Biochemist: A tryptophan in a loop of our target, the thiol reductase thioredoxin from a Bacteroidales bacterium, lies against CDR3 of the starting nanobody.

The target sequence is: MRKTTMITIISLLIAFSSTACNNTSGDEKQTAMAESTANVSGDTKTSSSPEFLTVETFKSKIWNYEKNPQEWIYEGSEPAIIDFYADWCKPCKMVAPVLEEIAQDYQGKLKVYKIDTQVEKELAAVFQISSIPAFLYIPAQGQPRMDRGYKDKAAFERIIQQELLKN

The nanobody starts as: QVQLVESGGGLVQPGGSLRLSCAASGFFLRLSHLYWVRQAPGKGPEWLSHMSPRESDIKYTDSVKGRFTISRDNAKNTLYLQMNSLKPDDTAVYYCVARHILWPDDLYWGQGTQVTVSS

A model of the two together, with the target as the first chain:
Amino acid sequence: MRKTTMITIISLLIAFSSTACNNTSGDEKQTAMAESTANVSGDTKTSSSPEFLTVETFKSKIWNYEKNPQEWIYEGSEPAIIDFYADWCKPCKMVAPVLEEIAQDYQGKLKVYKIDTQVEKELAAVFQISSIPAFLYIPAQGQPRMDRGYKDKAAFERIIQQELLKN
Amino acid sequence: QVQLVESGGGLVQPGGSLRLSCAASGFFLRLSHLYWVRQAPGKGPEWLSHMSPRESDIKYTDSVKGRFTISRDNAKNTLYLQMNSLKPDDTAVYYCVARHILWPDDLYWGQGTQVTVSS
């Protein structure tokens, strides 16, 4: 009789596809040095790598949720993927080079962004991030979609072709 | 972790008042459609009130209009239901419900708080 509406995110059905870091762990994570890469000084004008977002750049480039709290209004013109990560998250580090390749391969067709969930806690709350890596897929038109967990390049390219660049 | 926790229910005499609270964590109420729902013994759920992310868009069902007031404190991330002029027919379990604007198929329900209006 009682409505047994658990806090049910569709994440239960996605769990079999890849490994995700649980946000319940407060214990020592592997603190591998993974994030700071030396800048490559070859051709800095044309380097296509994932762009890090803050609350302010998110609102200007993606969705100004303060101005438009009742409606998704995408500020960009290209489809995008946003990677929600943290430095302690090993599957996030495994995904990072995959998304760097995708940013390179799809330059001009698709934008790749990153959000550090330890720094941008407001953005994590906006999207109800409960485990990482998590990915927001933004078509040029229409509503975004999320999933989570490690993905290889082929999995991302399938999503890109079917949902973001569908022709 | 997304969570809604109701409080403030209890036993009250007819004509009395109660204020229900619903504290949210893991998401923002200000980016959600918000509802109060009650379920009385032997009845189906009744959707009493709706507040959009813009606090000015508020609707009430006829059975509570003028007696109940929905409000929100964004700083505390808490939803309220002020209930005045309570009647025995208001006896029910009261739930807060949230629907994020991006994930409209996902409804989040609290565990409910009992309100009993009786002499």

How do they meet?

Structural biologist: All structures and binding outcomes here are computed predictions, with no experimental measurement behind them. Numbering each chain sequentially, that tryptophan is Trp63. The binder's CDR3 also reaches target Trp72 and Phe127, CDR1 covers the target helix around Val126, and CDR2 meets target Pro69 and Gln70.

Biochemist: The first step changes binder proline 53 to isoleucine. This CDR2 proline rests against target Pro69 and Gln70. What happens?

Structural biologist: The substitution is computed to be strongly unfavorable, and no reliable binding arrangement emerges. Proline restricts the backbone, so it may hold CDR2 in a shape that suits the target loop.

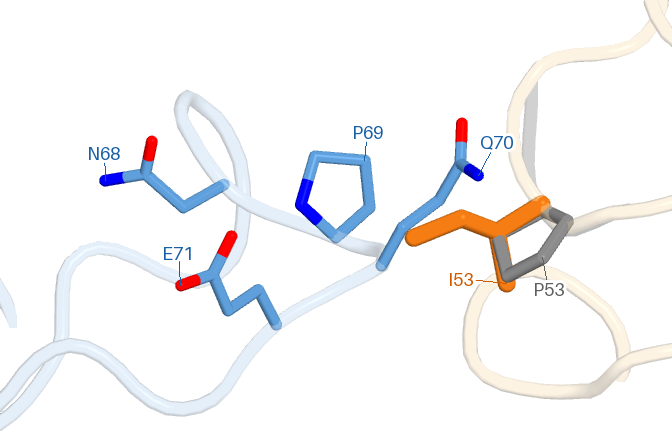
Binder proline 53 (gray) to isoleucine (orange) is overlaid on the earlier pose, with target Pro69 and Gln70 in blue. Only one of the repeated predictions is pictured each time, with dashes for its possible hydrogen bonds; some don't hold up in repeat predictions, and the text doesn't count them.

Biochemist: What about binder leucine 107 to tyrosine, at a CDR3 position with no lasting target contact?

Structural biologist: That is expected to enhance affinity, and the variant becomes the current lead. The tyrosine makes no persistent contact either, so the contacts don't explain the gain.

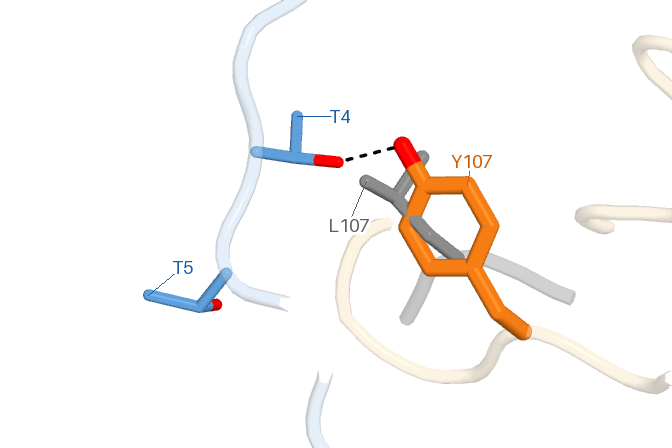
Binder leucine 107 to tyrosine is shown with target Thr4 and Thr5.

Biochemist: Next come binder serine 52 to glycine and isoleucine 101 to tryptophan. The CDR2 serine hydrogen-bonds to target Gln70, while the CDR3 isoleucine touches target Trp63, Gln70 and Glu71.

Structural biologist: Together they are computed to be unfavorable. The hydrogen bond disappears, the new tryptophan meets target Trp72 and Pro144, and the binder shifts, drawing its Leu31 off target Tyr65 and Pro69. Those losses may outweigh the gains, but neither substitution can be blamed alone.

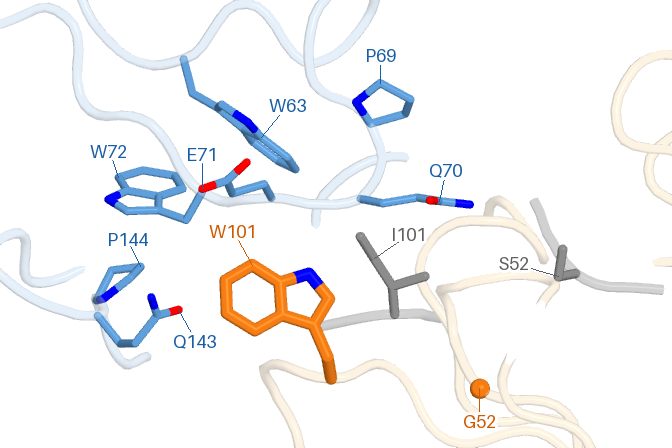
Binder serine 52 to glycine and isoleucine 101 to tryptophan appear with target Gln70, Trp72 and Pro144.

Biochemist: And binder lysine 59 to glutamine with tryptophan 103 to methionine? The CDR2 lysine has no stable partner, and the CDR3 tryptophan lies against target Leu136 and Met146.

Structural biologist: This pair is expected to reduce affinity. The glutamine remains unengaged, and the methionine touches target Phe127 in a shifted pose. A slender chain may cover that hydrophobic patch less well than a broad ring, though its effect isn't isolated.

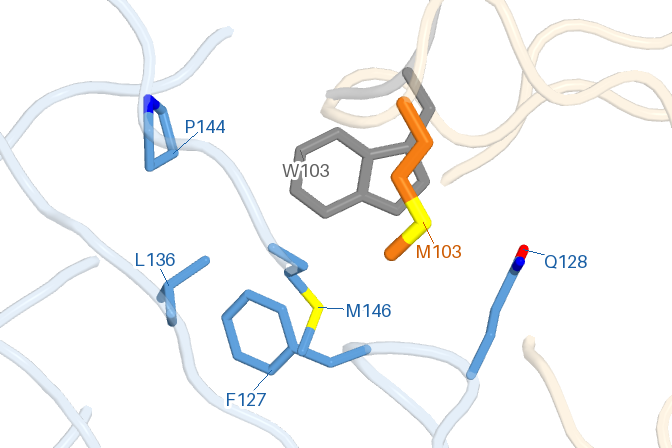
Binder tryptophan 103 to methionine is drawn with target Phe127, Leu136 and Met146.

Biochemist: In CDR1, binder Leu31 nestles among target Tyr65, Pro69 and Val126. How does leucine 31 to alanine fare?

Structural biologist: It is expected to reduce affinity sharply, and the binder cannot be placed with confidence. A methyl group is probably too short to bridge those nonpolar side chains.

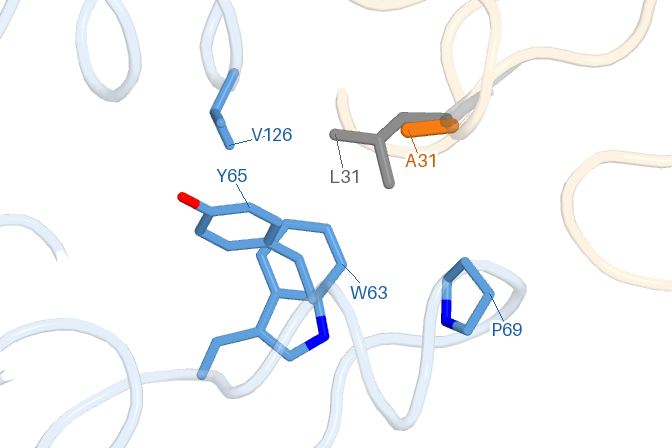
Binder leucine 31 to alanine is overlaid on the earlier pose beside target Tyr65, Pro69 and Val126.

Biochemist: Binder proline 53 to isoleucine comes up again, now with Tyr107 in place. The proline still touches target Pro69 and Gln70.

Structural biologist: Once more it is computed to be highly unfavorable, with no dependable pose. The change in CDR3 apparently does nothing to relax the preference in CDR2.

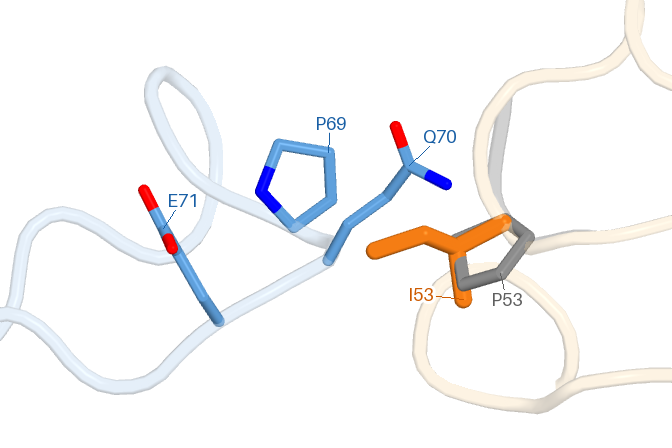
Binder proline 53 to isoleucine is superimposed on the earlier pose near target Pro69, Gln70 and Glu71.

Biochemist: What of binder proline 53 to alanine plus leucine 102 to isoleucine? The proline meets that same loop, and the CDR3 leucine contacts target Trp63, Trp72 and Phe127.

Structural biologist: The combination is expected to reduce affinity greatly. No trustworthy pose remains to inspect. A looser CDR2 could be responsible, as could isoleucine's branch near the backbone fitting poorly among the target's rings.

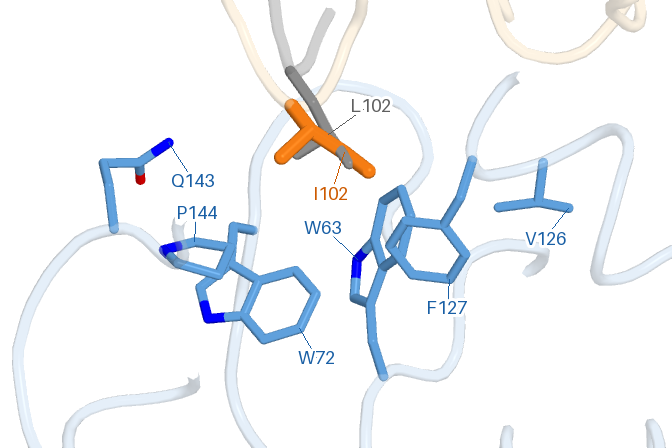
Binder leucine 102 to isoleucine is shown among target Trp63, Trp72 and Phe127.

Biochemist: Another step pairs binder arginine 30 to asparagine with arginine 99 to methionine. The former, in CDR1, forms a salt bridge with target Glu122; the latter, in CDR3, has no regular target contact.

Structural biologist: These are computed to be very unfavorable, leaving the binder's placement uncertain. Neutral asparagine cannot replace the charge pairing, but losing binder Arg99 might also disturb CDR3.

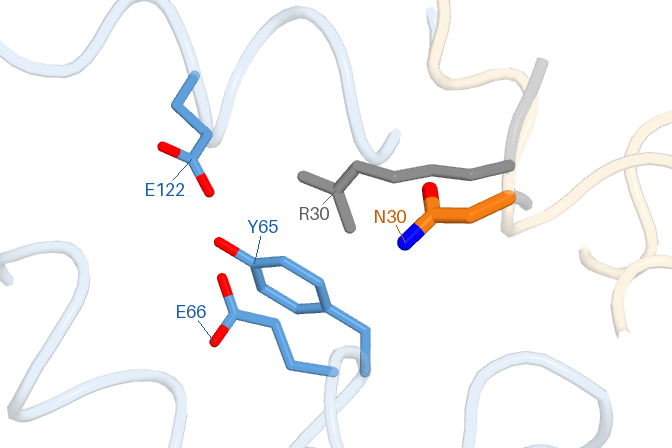
Binder arginine 30 to asparagine is laid onto the earlier pose near target Glu122.

Biochemist: Suppose we change binder leucine 31 to phenylalanine, where the leucine touches target Tyr65, Pro69 and Val126?

Structural biologist: In the current lead, that is computed to be unfavorable. The ring keeps those partners and adds target Trp63, but the pose moves. Binder Ile101 loses target Trp63, and binder Phe28 loses target Glu122. Despite fresh CDR3 contacts elsewhere, the larger ring seems to fit awkwardly with its present neighbors.

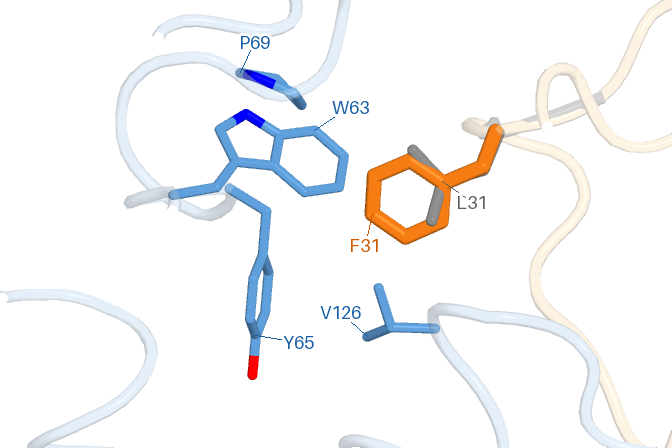
Binder leucine 31 to phenylalanine appears in the new pose with target Trp63, Tyr65, Pro69 and Val126.

Biochemist: How about binder phenylalanine 28 to leucine with tyrosine 107 to phenylalanine? The CDR1 ring lies along target Glu122, Ala125 and Val126, while the tyrosine has no steady partner.

Structural biologist: Predicted affinity is essentially unchanged, so the current lead stays. The leucine retains target Ala125 and Val126, binder Phe107 grazes target Thr5 and Ile7, and binder Tyr108 gains a hydrogen bond to target Gln128. A smaller hydrophobe may suffice on the helix, unless the substitutions offset each other.

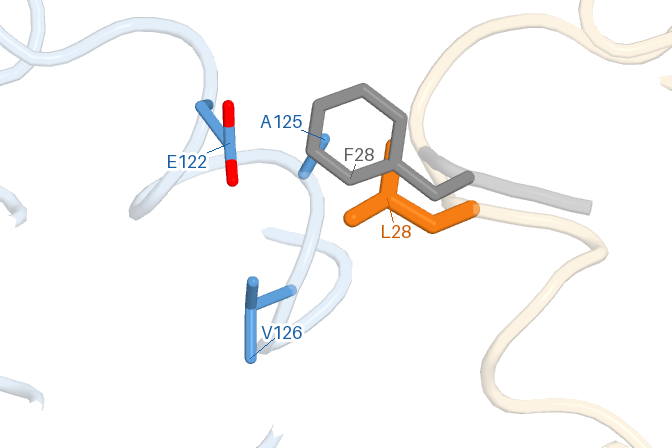
Binder phenylalanine 28 to leucine is drawn beside target Glu122, Ala125 and Val126.

Biochemist: Then binder leucine 102 to tyrosine, where the leucine sits among target Trp63, Trp72 and Phe127?

Structural biologist: It is expected to reduce affinity severely, and no convincing complex is predicted. The longer side chain may crowd this cluster, and burying a hydroxyl without a partner would cost more still.

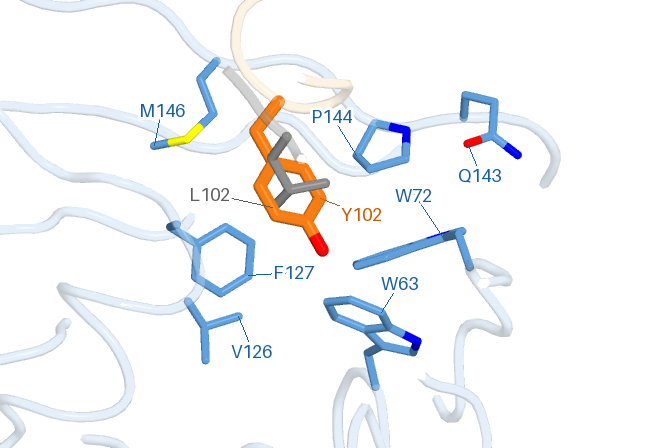
Binder leucine 102 to tyrosine is shown with target Trp63, Trp72 and Phe127.

Biochemist: In that same cluster, take binder leucine 102 to phenylalanine, along with tyrosine 35 to phenylalanine at a CDR1 position lacking stable target contact.

Structural biologist: That step is computed to be unfavorable. Binder Phe102 keeps the aromatic partners, reaches target Pro144 and forms a backbone hydrogen bond with target Met146, while binder Phe35 stays unengaged. However, the binder shifts, and its Leu31 leaves target Tyr65 and Pro69. Extra bulk in CDR3 may come at CDR1's expense, although either substitution could contribute.

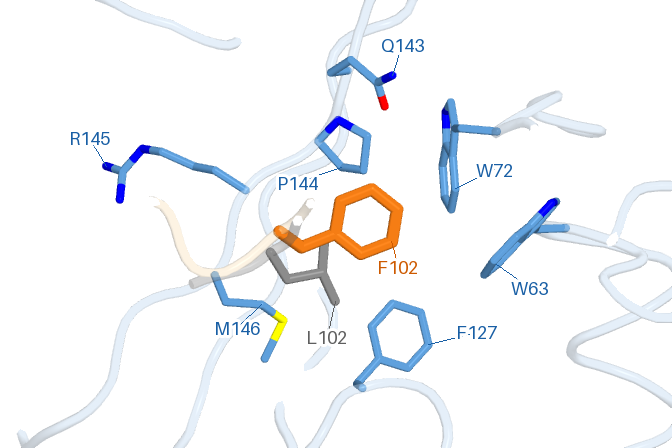
Binder leucine 102 to phenylalanine appears in the new pose with target Trp72, Phe127, Pro144 and Met146.

Biochemist: Now binder leucine 31 to valine and proline 53 to alanine. Both original residues touch target Pro69; the leucine also meets target Tyr65 and Val126, and the proline target Gln70.

Structural biologist: They are expected to reduce affinity substantially. The valine touches target Trp63 and Pro69 but misses Tyr65 and Val126, while the alanine keeps the proline's partners. Shorter reach, a more flexible backbone, or both could account for it.

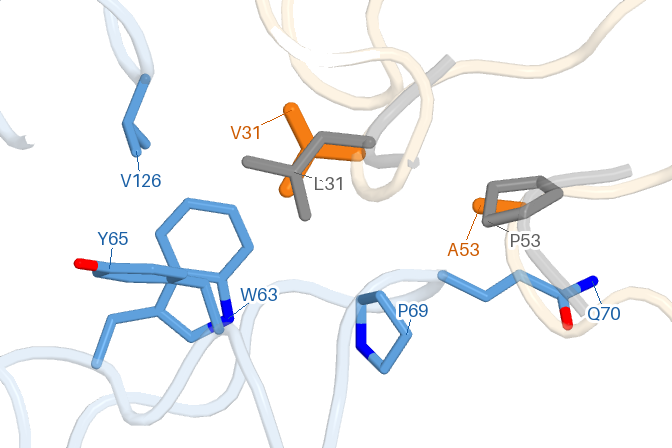
Binder leucine 31 to valine and proline 53 to alanine are shown with target Tyr65, Pro69, Gln70 and Val126.

Biochemist: What follows from binder proline 53 to arginine with aspartate 105 to asparagine? The proline leans on target Pro69 and Gln70, and the CDR3 aspartate has no consistent contact.

Structural biologist: The result is computed to be strongly unfavorable, without a credible pose. The effects can't be separated, but replacements for this proline, whether small, branched or charged, all appear in much poorer designs, suggesting that its ring matters.

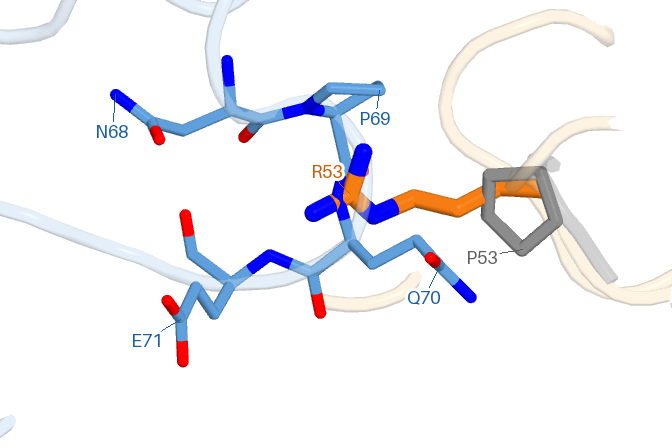
Binder proline 53 to arginine is overlaid on the earlier pose by target Pro69 and Gln70.

Biochemist: Binder Phe27, in CDR1, rests on target Gln128. What does phenylalanine 27 to tyrosine do?

Structural biologist: It is expected to reduce affinity markedly. The tyrosine still meets target Gln128, while the pose shifts and binder Leu31 picks up target Trp63. These contacts leave so large a loss unexplained.

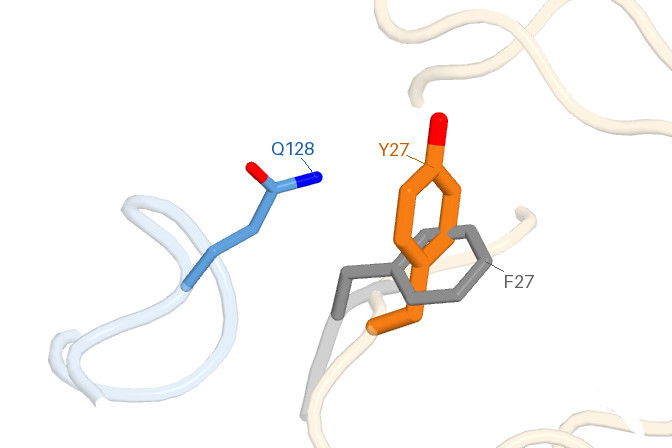
Binder phenylalanine 27 to tyrosine is drawn in the new pose with target Gln128.

Biochemist: Consider binder leucine 31 to phenylalanine together with isoleucine 101 to tryptophan. The leucine contacts target Tyr65, Pro69 and Val126, and the isoleucine target Trp63, Gln70 and Glu71.

Structural biologist: This pair is computed to be strongly favorable, and both substitutions join Tyr107 in the current lead. Binder Phe31 adds target Trp63 to the leucine's partners, and binder Trp101 lies against target Trp72 and Pro144. As the pose shifts, binder Leu102 leaves target Trp63 and gains Leu136 and Met146.

Phe31 alone is computed to be unfavorable, as is Trp101 alongside Gly52. The two binder rings may therefore cooperate, one covering target Trp63 as CDR3 moves away from it. Without a variant carrying only the tryptophan, that remains an inference.

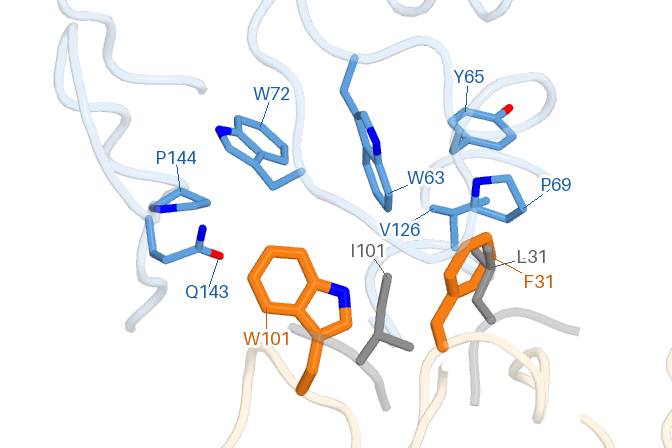
Binder leucine 31 to phenylalanine and isoleucine 101 to tryptophan appear with target Trp63, Tyr65, Trp72 and Pro144.

Biochemist: Binder Phe28 now touches target Ala125 and Val126. What about phenylalanine 28 to isoleucine?

Structural biologist: That is expected to reduce affinity. Both contacts persist, but the pose moves, bringing binder Arg30 to target Pro69 and binder Trp109 to target Ile7. Isoleucine's early branch may sit less comfortably on the helix than phenylalanine or leucine does.

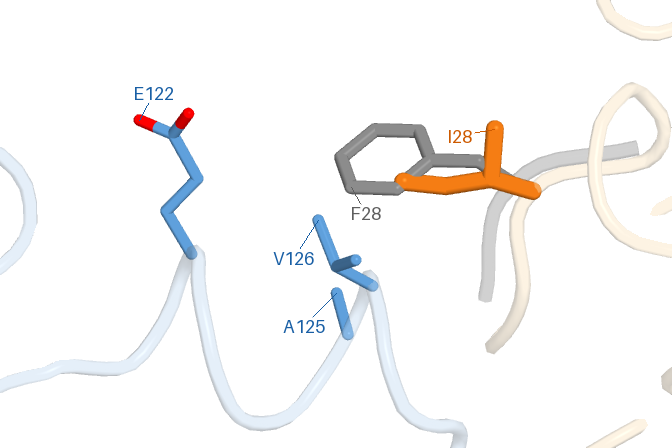
Binder phenylalanine 28 to isoleucine is shown beside target Ala125 and Val126.

Biochemist: And binder phenylalanine 28 to glutamate, starting from the same helix contacts?

Structural biologist: It is computed to be unfavorable. The glutamate only brushes target Val126, and binder Arg54 loses target Gln70. A carboxylate probably suits this nonpolar patch poorly, especially with target Glu122 nearby.

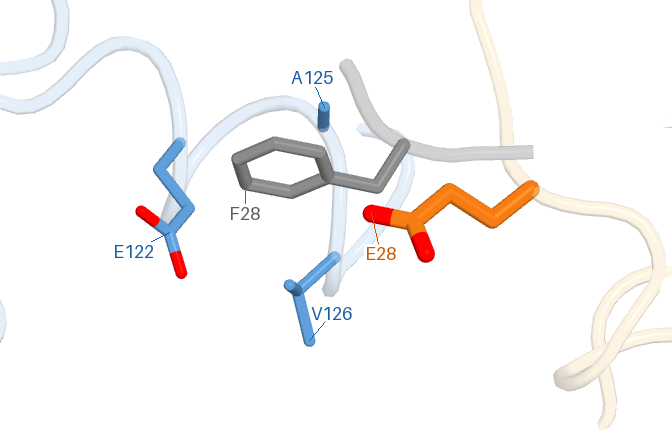
Binder phenylalanine 28 to glutamate is drawn with target Glu122, Ala125 and Val126.

Biochemist: Which design comes out best overall?

Structural biologist: The one carrying leucine 31 to phenylalanine, isoleucine 101 to tryptophan and leucine 107 to tyrosine. Together these are expected to enhance affinity greatly over the start, and the interface is confidently predicted.

Its sequence is: QVQLVESGGGLVQPGGSLRLSCAASGFFLRFSHLYWVRQAPGKGPEWLSHMSPRESDIKYTDSVKGRFTISRDNAKNTLYLQMNSLKPDDTAVYYCVARHWLWPDDYYWGQGTQVTVSS

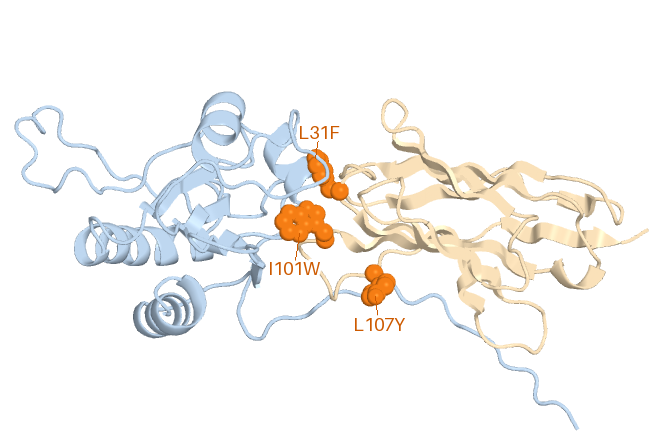
The whole final complex shows the target in pale blue and the binder in pale orange, with substituted side chains as orange spheres.

Biochemist: So what does this target want from a binder?

Structural biologist: The predictions favor well-fitted hydrophobic coverage. That means binder Phe31 against target Trp63, Tyr65, Pro69 and Val126, provided it comes with binder Trp101 against target Trp72 and Pro144. They also favor leucine at binder position 102 beside target Phe127, phenylalanine or perhaps leucine at binder position 28 on the helix, and phenylalanine at binder position 27 against target Gln128.

Polar contacts complete the modelled interface. Binder His100 hydrogen-bonds to the target backbone at Val126, binder Trp103 does so at Phe127 and Gln128, and binder Asp106 forms a salt bridge with target Arg148. Binder Pro53 and Tyr107 look worth keeping, although neither makes a steady contact in the final complex.

On the binder, the predictions argue against replacing that proline, shrinking residue 31, placing tyrosine at 27 or 102, or putting glutamate or isoleucine at 28. They favor judging neighboring substitutions together, since a larger side chain can gain contacts locally while costing another loop its own.